Biochemist: The target is the bacterial hydrogenase maturation factor HypC: MCLGIPGRIVEISDPTRKLATIDVAGVRREVNVMCIEGDAPLDTLVGAWVLIHVGFAMSRIDEEEARATLDILAQMGEAEDEVAAMRASERMLGAER

The starting binder is a nanobody: QVKLEESGGGLVQAGRSLRLSCAASEHLSSFFAIGWFRQAPGKERESVAVIWVRVGMTSYADSVKGRFTISRDNAKKTLYLQMNSLKPEDTAVYYCAAIYRGGSSPESWGQGTQVTVSS

Here is the predicted structure of the unmutated complex.
Amino acid sequence: MCLGIPGRIVEISDPTRKLATIDVAGVRREVNVMCIEGDAPLDTLVGAWVLIHVGFAMSRIDEEEARATLDILAQMGEAEDEVAAMRASERMLGAER
Amino acid sequence: QVKLEESGGGLVQAGRSLRLSCAASEHLSSFFAIGWFRQAPGKERESVAVIWVRVGMTSYADSVKGRFTISRDNAKKTLYLQMNSLKPEDTAVYYCAAIYRGGSSPESWGQGTQVTVSS
Repeated sequence: MCLGIPGRIVEISDPTRKLATIDVAGVRREVNVMCIEGDAPLDTLVGAWVLIHVGFAMSRIDEEEARATLDILAQMGEAEDEVAAMRASERMLGAER
Repeated sequence: QVKLEESGGGLVQAGRSLRLSCAASEHLSSFFAIGWFRQAPGKERESVAVIWVRVGMTSYADSVKGRFTISRDNAKKTLYLQMNSLKPEDTAVYYCAAIYRGGSSPESWGQGTQVTVSS
């Protein structure tokens, strides 16, 4: 299964190992950000949307691209269980999508 | 905006192969994503195979993994879908569609190409 699931970086959890915590609809996960690291300090990535594959952030994307990605993956069925699980754990916040 | 034109569909026996082509009016690097979608009569459209152009990554529906291969020829502005080991359940109209960078939905759809797989 090959998934390009979108998420938002909320913190850099281990700068030495290039690990960041991402948030996908209220579900937190740890990913490696070495593939999108530039010359700027890692903490400048906080708040960025990213496309995640096999535990790595592969590309920076914007929020609209994140939505398009979720729609494409939902239509494939590949991320269906994962997307459903994320939505089921989602909190009732004013920032509901 | 972009024009996408599908070709290569037809009637084929189960177990055989087809190759679909999608000619684009602009370079494929213009897109965030480009891919193949299909819709059988009375069913919702589904994503079949997509290239995430920025990273070069591909994704496939579980139902086609190992049988279908998406590829591209950037010089020809053309996307391909190689469909091997076809099954009757692959019968559908196949569409090529693309999303521009910054887009939230596909910007253009072709008219589609019919693929019919007989047992």

How does it sit?

Structural biologist: All structures and effects on binding here are computed, with none tested experimentally. Numbering runs sequentially along each chain. The binder's Ser47, Val50, Trp52, Ser59, Ala61 and Ile99 cover a helical face of the target bearing Thr69, Ile72, Gln75 and Met76. Its Phe32, Arg54 and Gly102 meet the target's Glu65, while its Val55 and Met57 reach neighboring strands.

Biochemist: What happens with serine 59 to tyrosine, glycine 102 to lysine and serine 104 to arginine?

Structural biologist: That mutant scores below the starting design, which remains our baseline. Originally these binder residues touch the target's Met76, Glu65 and Glu64, respectively. Positive charges might seem suited to those glutamates, but the mutant has no reliable placement, and all three replacements add bulk.

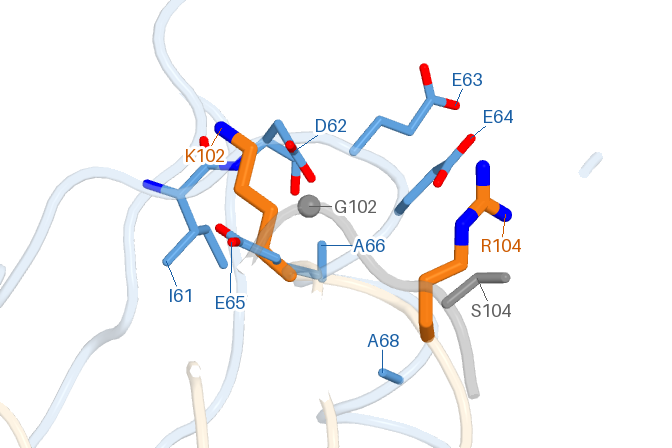
Serine 104 to arginine and glycine 102 to lysine, overlaid on the earlier pose near target Glu64 and Glu65, with old side chains gray, new ones orange and target residues blue. The close-ups each come from a single predicted structure, whose polar contacts are dashed; the text goes by what most predictions agree on, which may be fewer bonds.

Biochemist: And threonine 58 to proline with serine 59 to asparagine?

Structural biologist: The pair is inferior by the score. In the baseline's CDR2, Thr58 grazes the target's Cys2 and Ser59 rests on its Met76. The mutant's position is too uncertain to explain the loss.

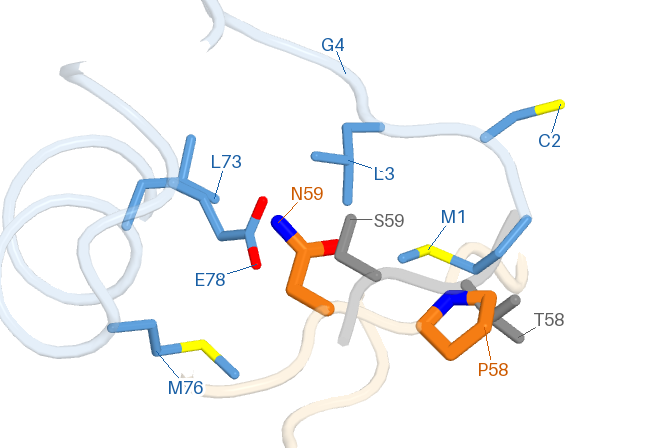
Serine 59 to asparagine and threonine 58 to proline, with target Cys2, Leu3 and Met76.

Biochemist: What about alanine 33 to methionine, valine 50 to threonine and arginine 54 to isoleucine?

Structural biologist: It is expected to be a weaker binder, with no dependable pose. Ala33 only brushes the target's Ile72, but Val50 lies against Ile72 and Met76, where a hydroxyl may fit poorly. The mutant also gives up Arg54, which bonds to the target's Glu65 and Arg60 backbone.

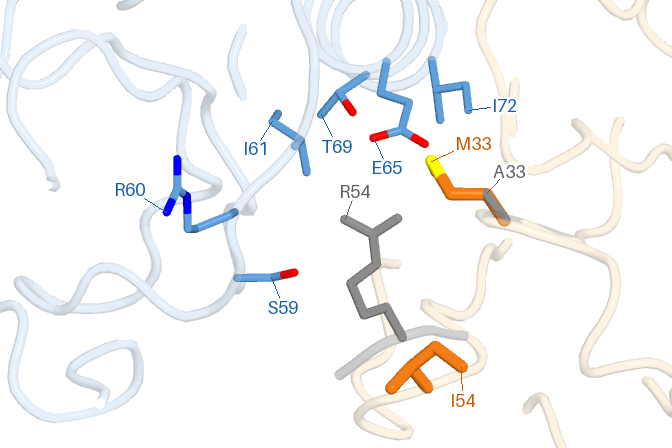
Arginine 54 to isoleucine and alanine 33 to methionine, overlaid on the earlier pose near target Arg60, Glu65 and Ile72.

Biochemist: Suppose we take valine 50 to leucine, valine 55 to alanine and arginine 101 to alanine?

Structural biologist: This scores below the baseline and cannot be placed confidently. Leucine reshapes the side chain facing the target's Ile72 and Met76, while alanine shortens the one against its Met58 and Ser59. Either might spoil the packing; Arg101 only skims the target's Glu65.

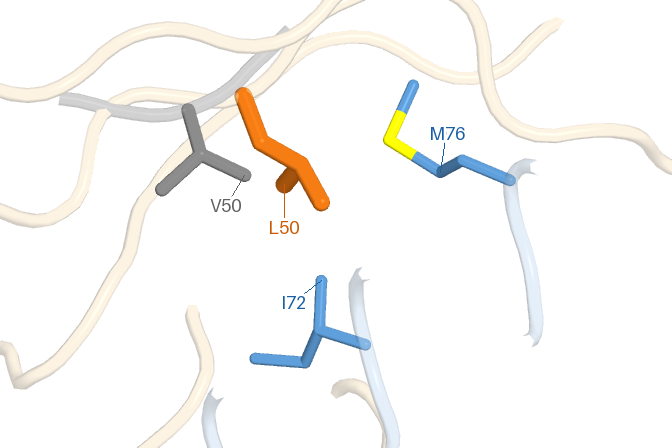
Valine 50 to leucine, with target Ile72 and Met76.

Biochemist: How about valine 53 to proline, glycine 103 to alanine and serine 105 to glycine?

Structural biologist: That is superior by the score and becomes the baseline. Position 53 still has no consistent partner, and the CDR3 pair still just brush the target around Ala68. Elsewhere, Trp52 gains a hydrogen bond to the target's Thr69 and Arg101 a salt bridge to its Glu65, though Met57 leaves its His53. The benefit may come indirectly, through loop shape.

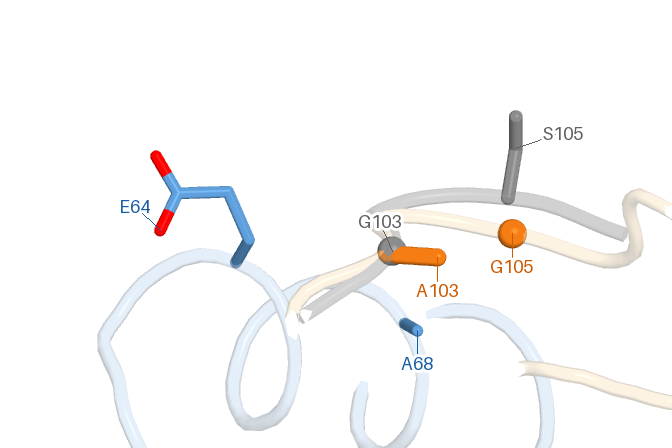
Glycine 103 to alanine and serine 105 to glycine, with target Glu64 and Ala68.

Biochemist: And isoleucine 34 to valine with methionine 57 to isoleucine?

Structural biologist: The mutant scores above the baseline, so both carry forward. Position 34 stays off the interface. Met57 touches the target's Gly4, whereas Ile57 also reaches its His53 and Met58, suggesting a snugger fit for the branched side chain. Framework Ser47 gains hydrogen bonds to the target's Ile72 and Gln75 backbones, while Arg101 loses its salt bridge.

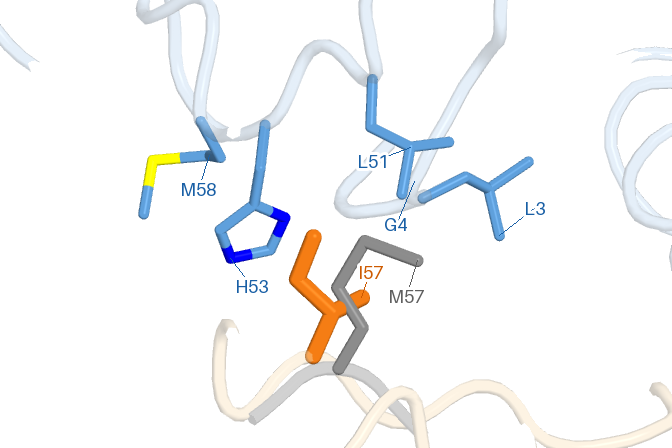
Methionine 57 to isoleucine, with target Gly4, His53 and Met58.

Biochemist: What do arginine 54 to glutamate and tyrosine 100 to glutamate do?

Structural biologist: They give a predicted stronger binder, our new baseline. Arg54 by now has no steady partner, and Glu54 only lightly touches the target's Ser59. Position 100 makes no regular contact either way. These contacts don't explain the gain.

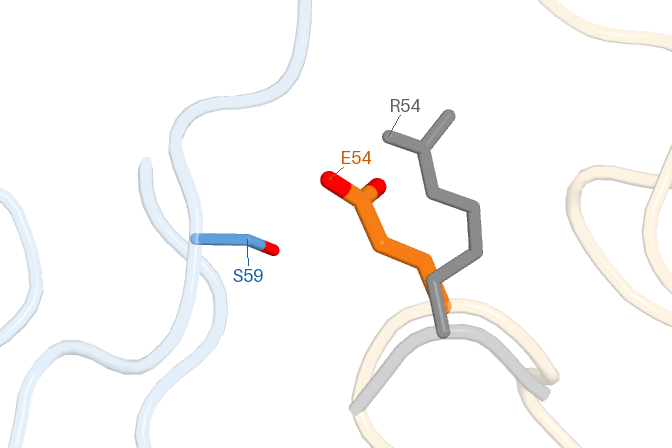
Arginine 54 to glutamate, with target Ser59.

Biochemist: What about valine 50 to leucine with tryptophan 52 to phenylalanine?

Structural biologist: It is far inferior by the score, without a trustworthy pose. Val50 sits on the target's Ile72 and Met76, and Trp52 covers its Leu51, Thr69 and Ile72. Phenylalanine is smaller and lacks the ring nitrogen that can donate a hydrogen bond to Thr69, though leucine may share the blame.

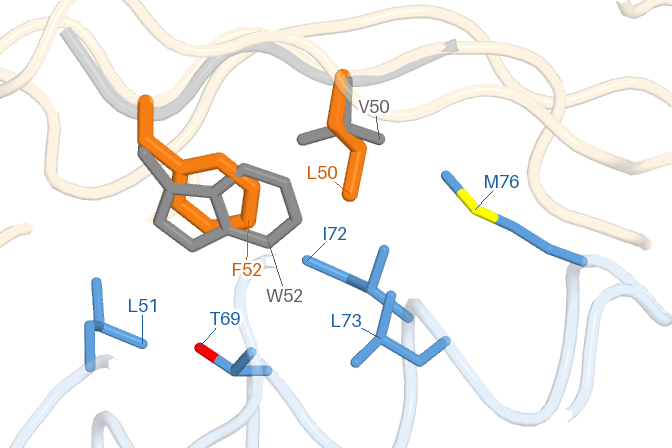
Tryptophan 52 to phenylalanine and valine 50 to leucine, overlaid on the earlier pose near target Thr69, Ile72 and Met76.

Biochemist: And tryptophan 52 to phenylalanine, glutamate 54 to leucine and glycine 102 to aspartate?

Structural biologist: This scores far below the baseline, and its placement is unresolved. Besides removing the tryptophan and Glu54's faint contact, it puts an acid where Gly102's backbone bonds to the target's Glu65. Repulsion there is plausible.

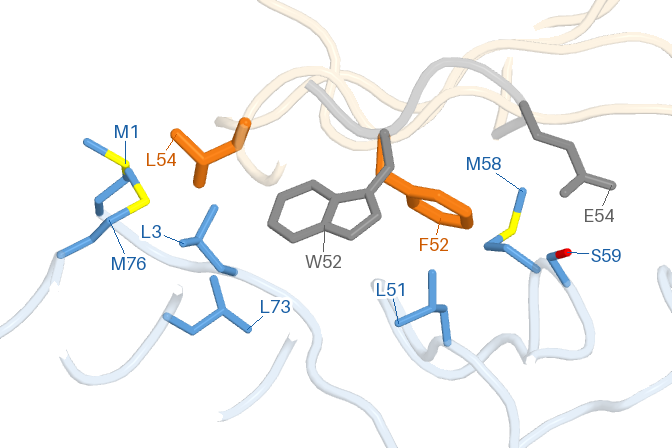
Tryptophan 52 to phenylalanine and glutamate 54 to leucine, with target Leu3, Leu51 and Ser59.

Biochemist: How does arginine 101 to asparagine with alanine 103 to tyrosine fare?

Structural biologist: It is expected to be a much weaker binder, with no credible pose. In this baseline Arg101 again pairs with the target's Glu65, a salt bridge asparagine cannot make. Ala103 skirts the target's Glu64, Glu65 and Ala68, where tyrosine may lack room.

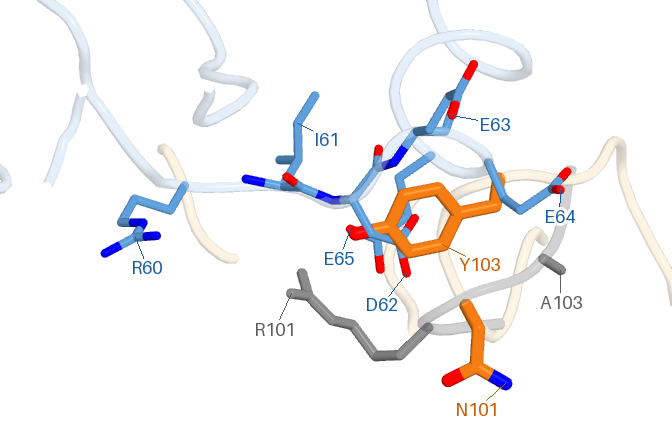
Alanine 103 to tyrosine and arginine 101 to asparagine, overlaid on the earlier pose near target Glu64 and Glu65.

Biochemist: What of phenylalanine 32 to leucine with isoleucine 57 to phenylalanine?

Structural biologist: The mutant scores far below the baseline. In CDR1, Phe32 spans the target's Leu51, Ile61 and Glu65; leucine keeps only Glu65. Phe57 keeps the target's Gly4 but trades His53 for Leu3, and Ser47 loses its bonds to the target backbone. Despite a few new contacts, poorer hydrophobic cover probably costs more.

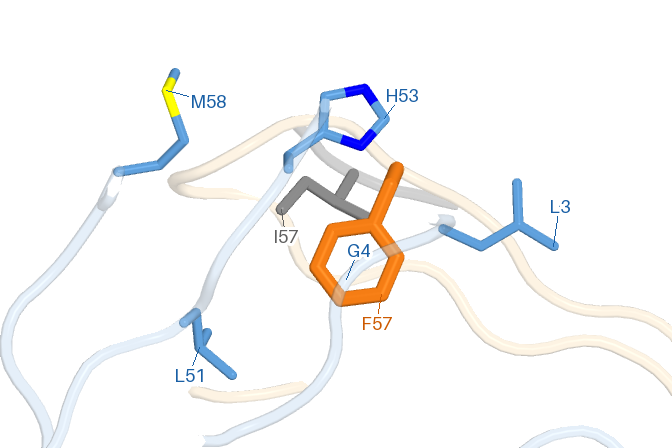
Isoleucine 57 to phenylalanine, with target Leu3, Gly4 and His53.

Biochemist: And glycine 56 to aspartate, threonine 58 to proline and serine 59 to asparagine?

Structural biologist: That scores above the baseline and replaces it. Asp56 finds no steady partner, and Pro58 grazes the target's Met1 and Cys2. Where the binder's Ser59 touches only Met76, Asn59 also meets the target's Cys2, Leu3 and Leu73 and hydrogen-bonds to the Leu3 backbone. Glu54 gains a bond to the target's Ser59, and Trp52 reaches its Leu3. The same substitutions at 58 and 59 lost ground earlier, so their value apparently depends on Asp56 or the intervening changes.

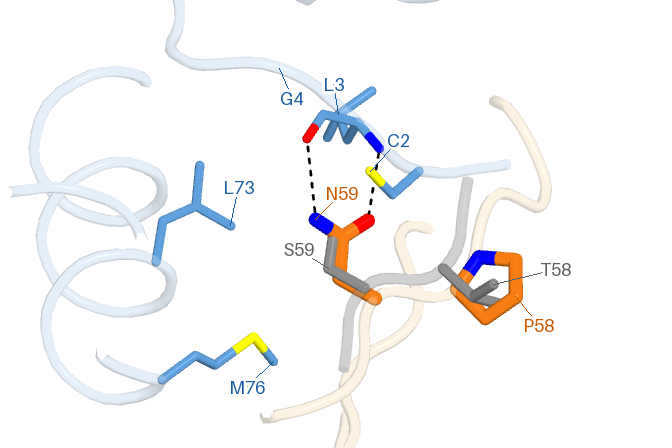
Serine 59 to asparagine and threonine 58 to proline, with target Cys2, Leu3, Leu73 and Met76.

Biochemist: What happens with phenylalanine 32 to tyrosine and isoleucine 99 to leucine?

Structural biologist: It is much inferior by the score. Tyr32 loses the target's Leu51 and bonds to its Thr69, while Trp52 loses that bond, perhaps through competition. Leu99 only brushes the target's Ala68 and Ile72, which Ile99 packs against. Even conservative substitutions seem to disturb this fit.

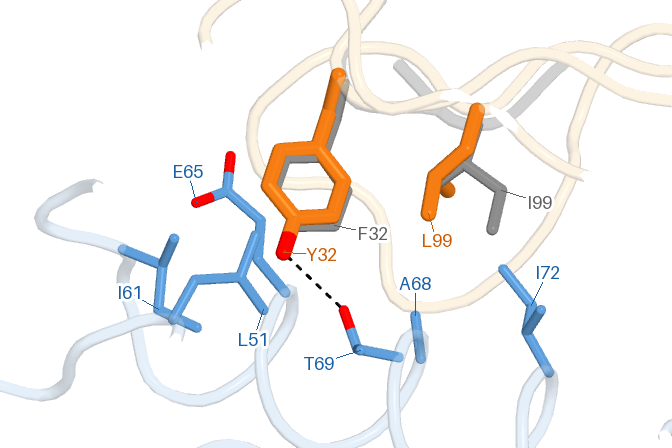
Phenylalanine 32 to tyrosine and isoleucine 99 to leucine, with target Leu51, Ala68, Thr69 and Ile72.

Biochemist: How about glutamate 54 to serine, isoleucine 57 to aspartate and arginine 101 to leucine?

Structural biologist: We expect a much weaker binder, and no firm pose emerges. Glu54 bonds to the target's Ser59, and Arg101 now merely skims its Glu65. Ile57 nestles against the target's Cys2, Leu3 and His53, where burying a charge could be costly.

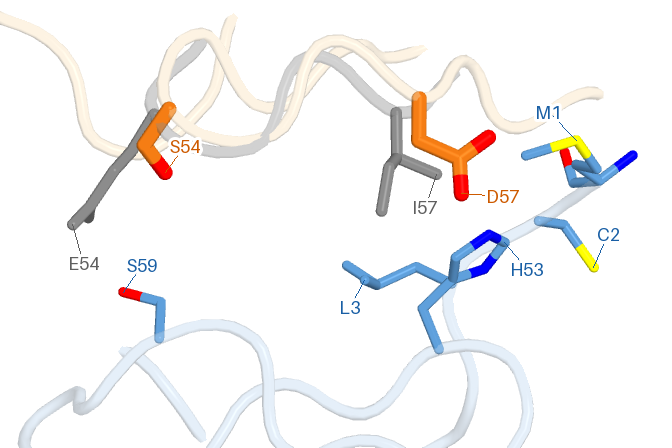
Isoleucine 57 to aspartate and glutamate 54 to serine, overlaid on the earlier pose near target Cys2, Leu3, His53 and Ser59.

Biochemist: And phenylalanine 32 to lysine, tryptophan 52 to phenylalanine and alanine 103 to lysine?

Structural biologist: This scores far below the baseline, with its orientation uncertain. It alters both aromatics covering the target's Leu3, Leu51, Ile61 and Ile72, and lengthens Ala103 beside its Glu64 and Glu65. Any charge attraction seems insufficient to compensate.

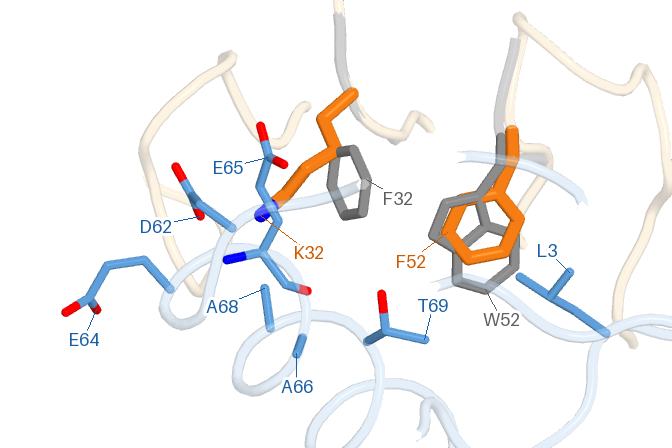
Tryptophan 52 to phenylalanine and phenylalanine 32 to lysine, overlaid on the earlier pose near target Leu3, Glu65 and Thr69.

Biochemist: What about glutamate 54 to alanine, proline 58 to tryptophan and asparagine 59 to phenylalanine?

Structural biologist: It is far inferior by the score. Ala54 loses the bond to the target's Ser59, and Trp58 finds no consistent contact. Phe59 still touches the target's Leu3, Leu73 and Met76, but loses Cys2 and the Leu3 backbone bond. Added hydrophobic bulk apparently cannot replace those polar links.

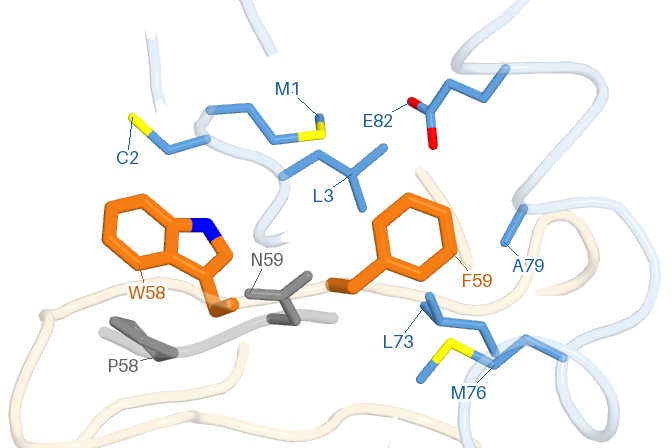
Asparagine 59 to phenylalanine and proline 58 to tryptophan, with target Cys2, Leu3, Leu73 and Met76.

Biochemist: Which design comes out best overall?

Structural biologist: The baseline that gained Asp56, Pro58 and Asn59, which scores far above the start and has a confidently modeled interface: QVKLEESGGGLVQAGRSLRLSCAASEHLSSFFAVGWFRQAPGKERESVAVIWPEVDIPNYADSVKGRFTISRDNAKKTLYLQMNSLKPEDTAVYYCAAIERGASGPESWGQGTQVTVSS

It also carries Val34, Pro53, Glu54, Ile57, Glu100, Ala103 and Gly105.

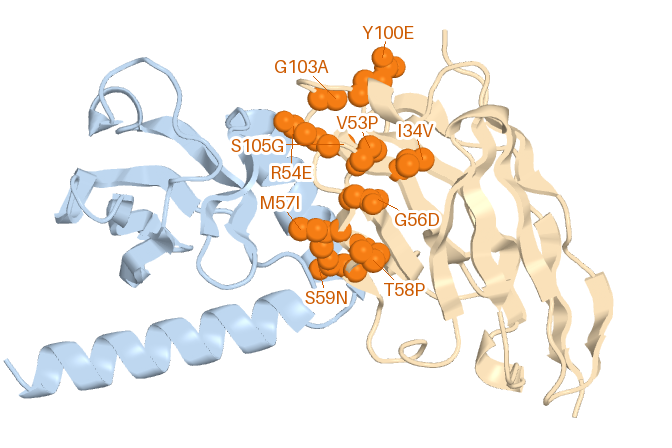
The final complex, target pale blue and binder pale orange, with side chains that differ from the start as orange spheres.

Biochemist: So what does this target want from a binder?

Structural biologist: The predictions favor closely fitted hydrophobic side chains: the binder's Val50, Trp52 and Ile99 around the target's Ile72, Phe32 over its Leu51 and Ile61, and Ile57 against its N-terminus and His53. They also favor hydrogen bonds from the binder's Ser47 to Gln75, Trp52 to Thr69, Glu54 to the target's Ser59, Asn59 to the Leu3 backbone, and the Gly102 backbone to Glu65.

They disfavor replacing those hydrophobic residues, even with close relatives, putting aromatics at binder position 59, or adding large or charged side chains at 102 to 104, despite the nearby target glutamates. Every mutant combines substitutions, so these preferences for individual positions remain inferences.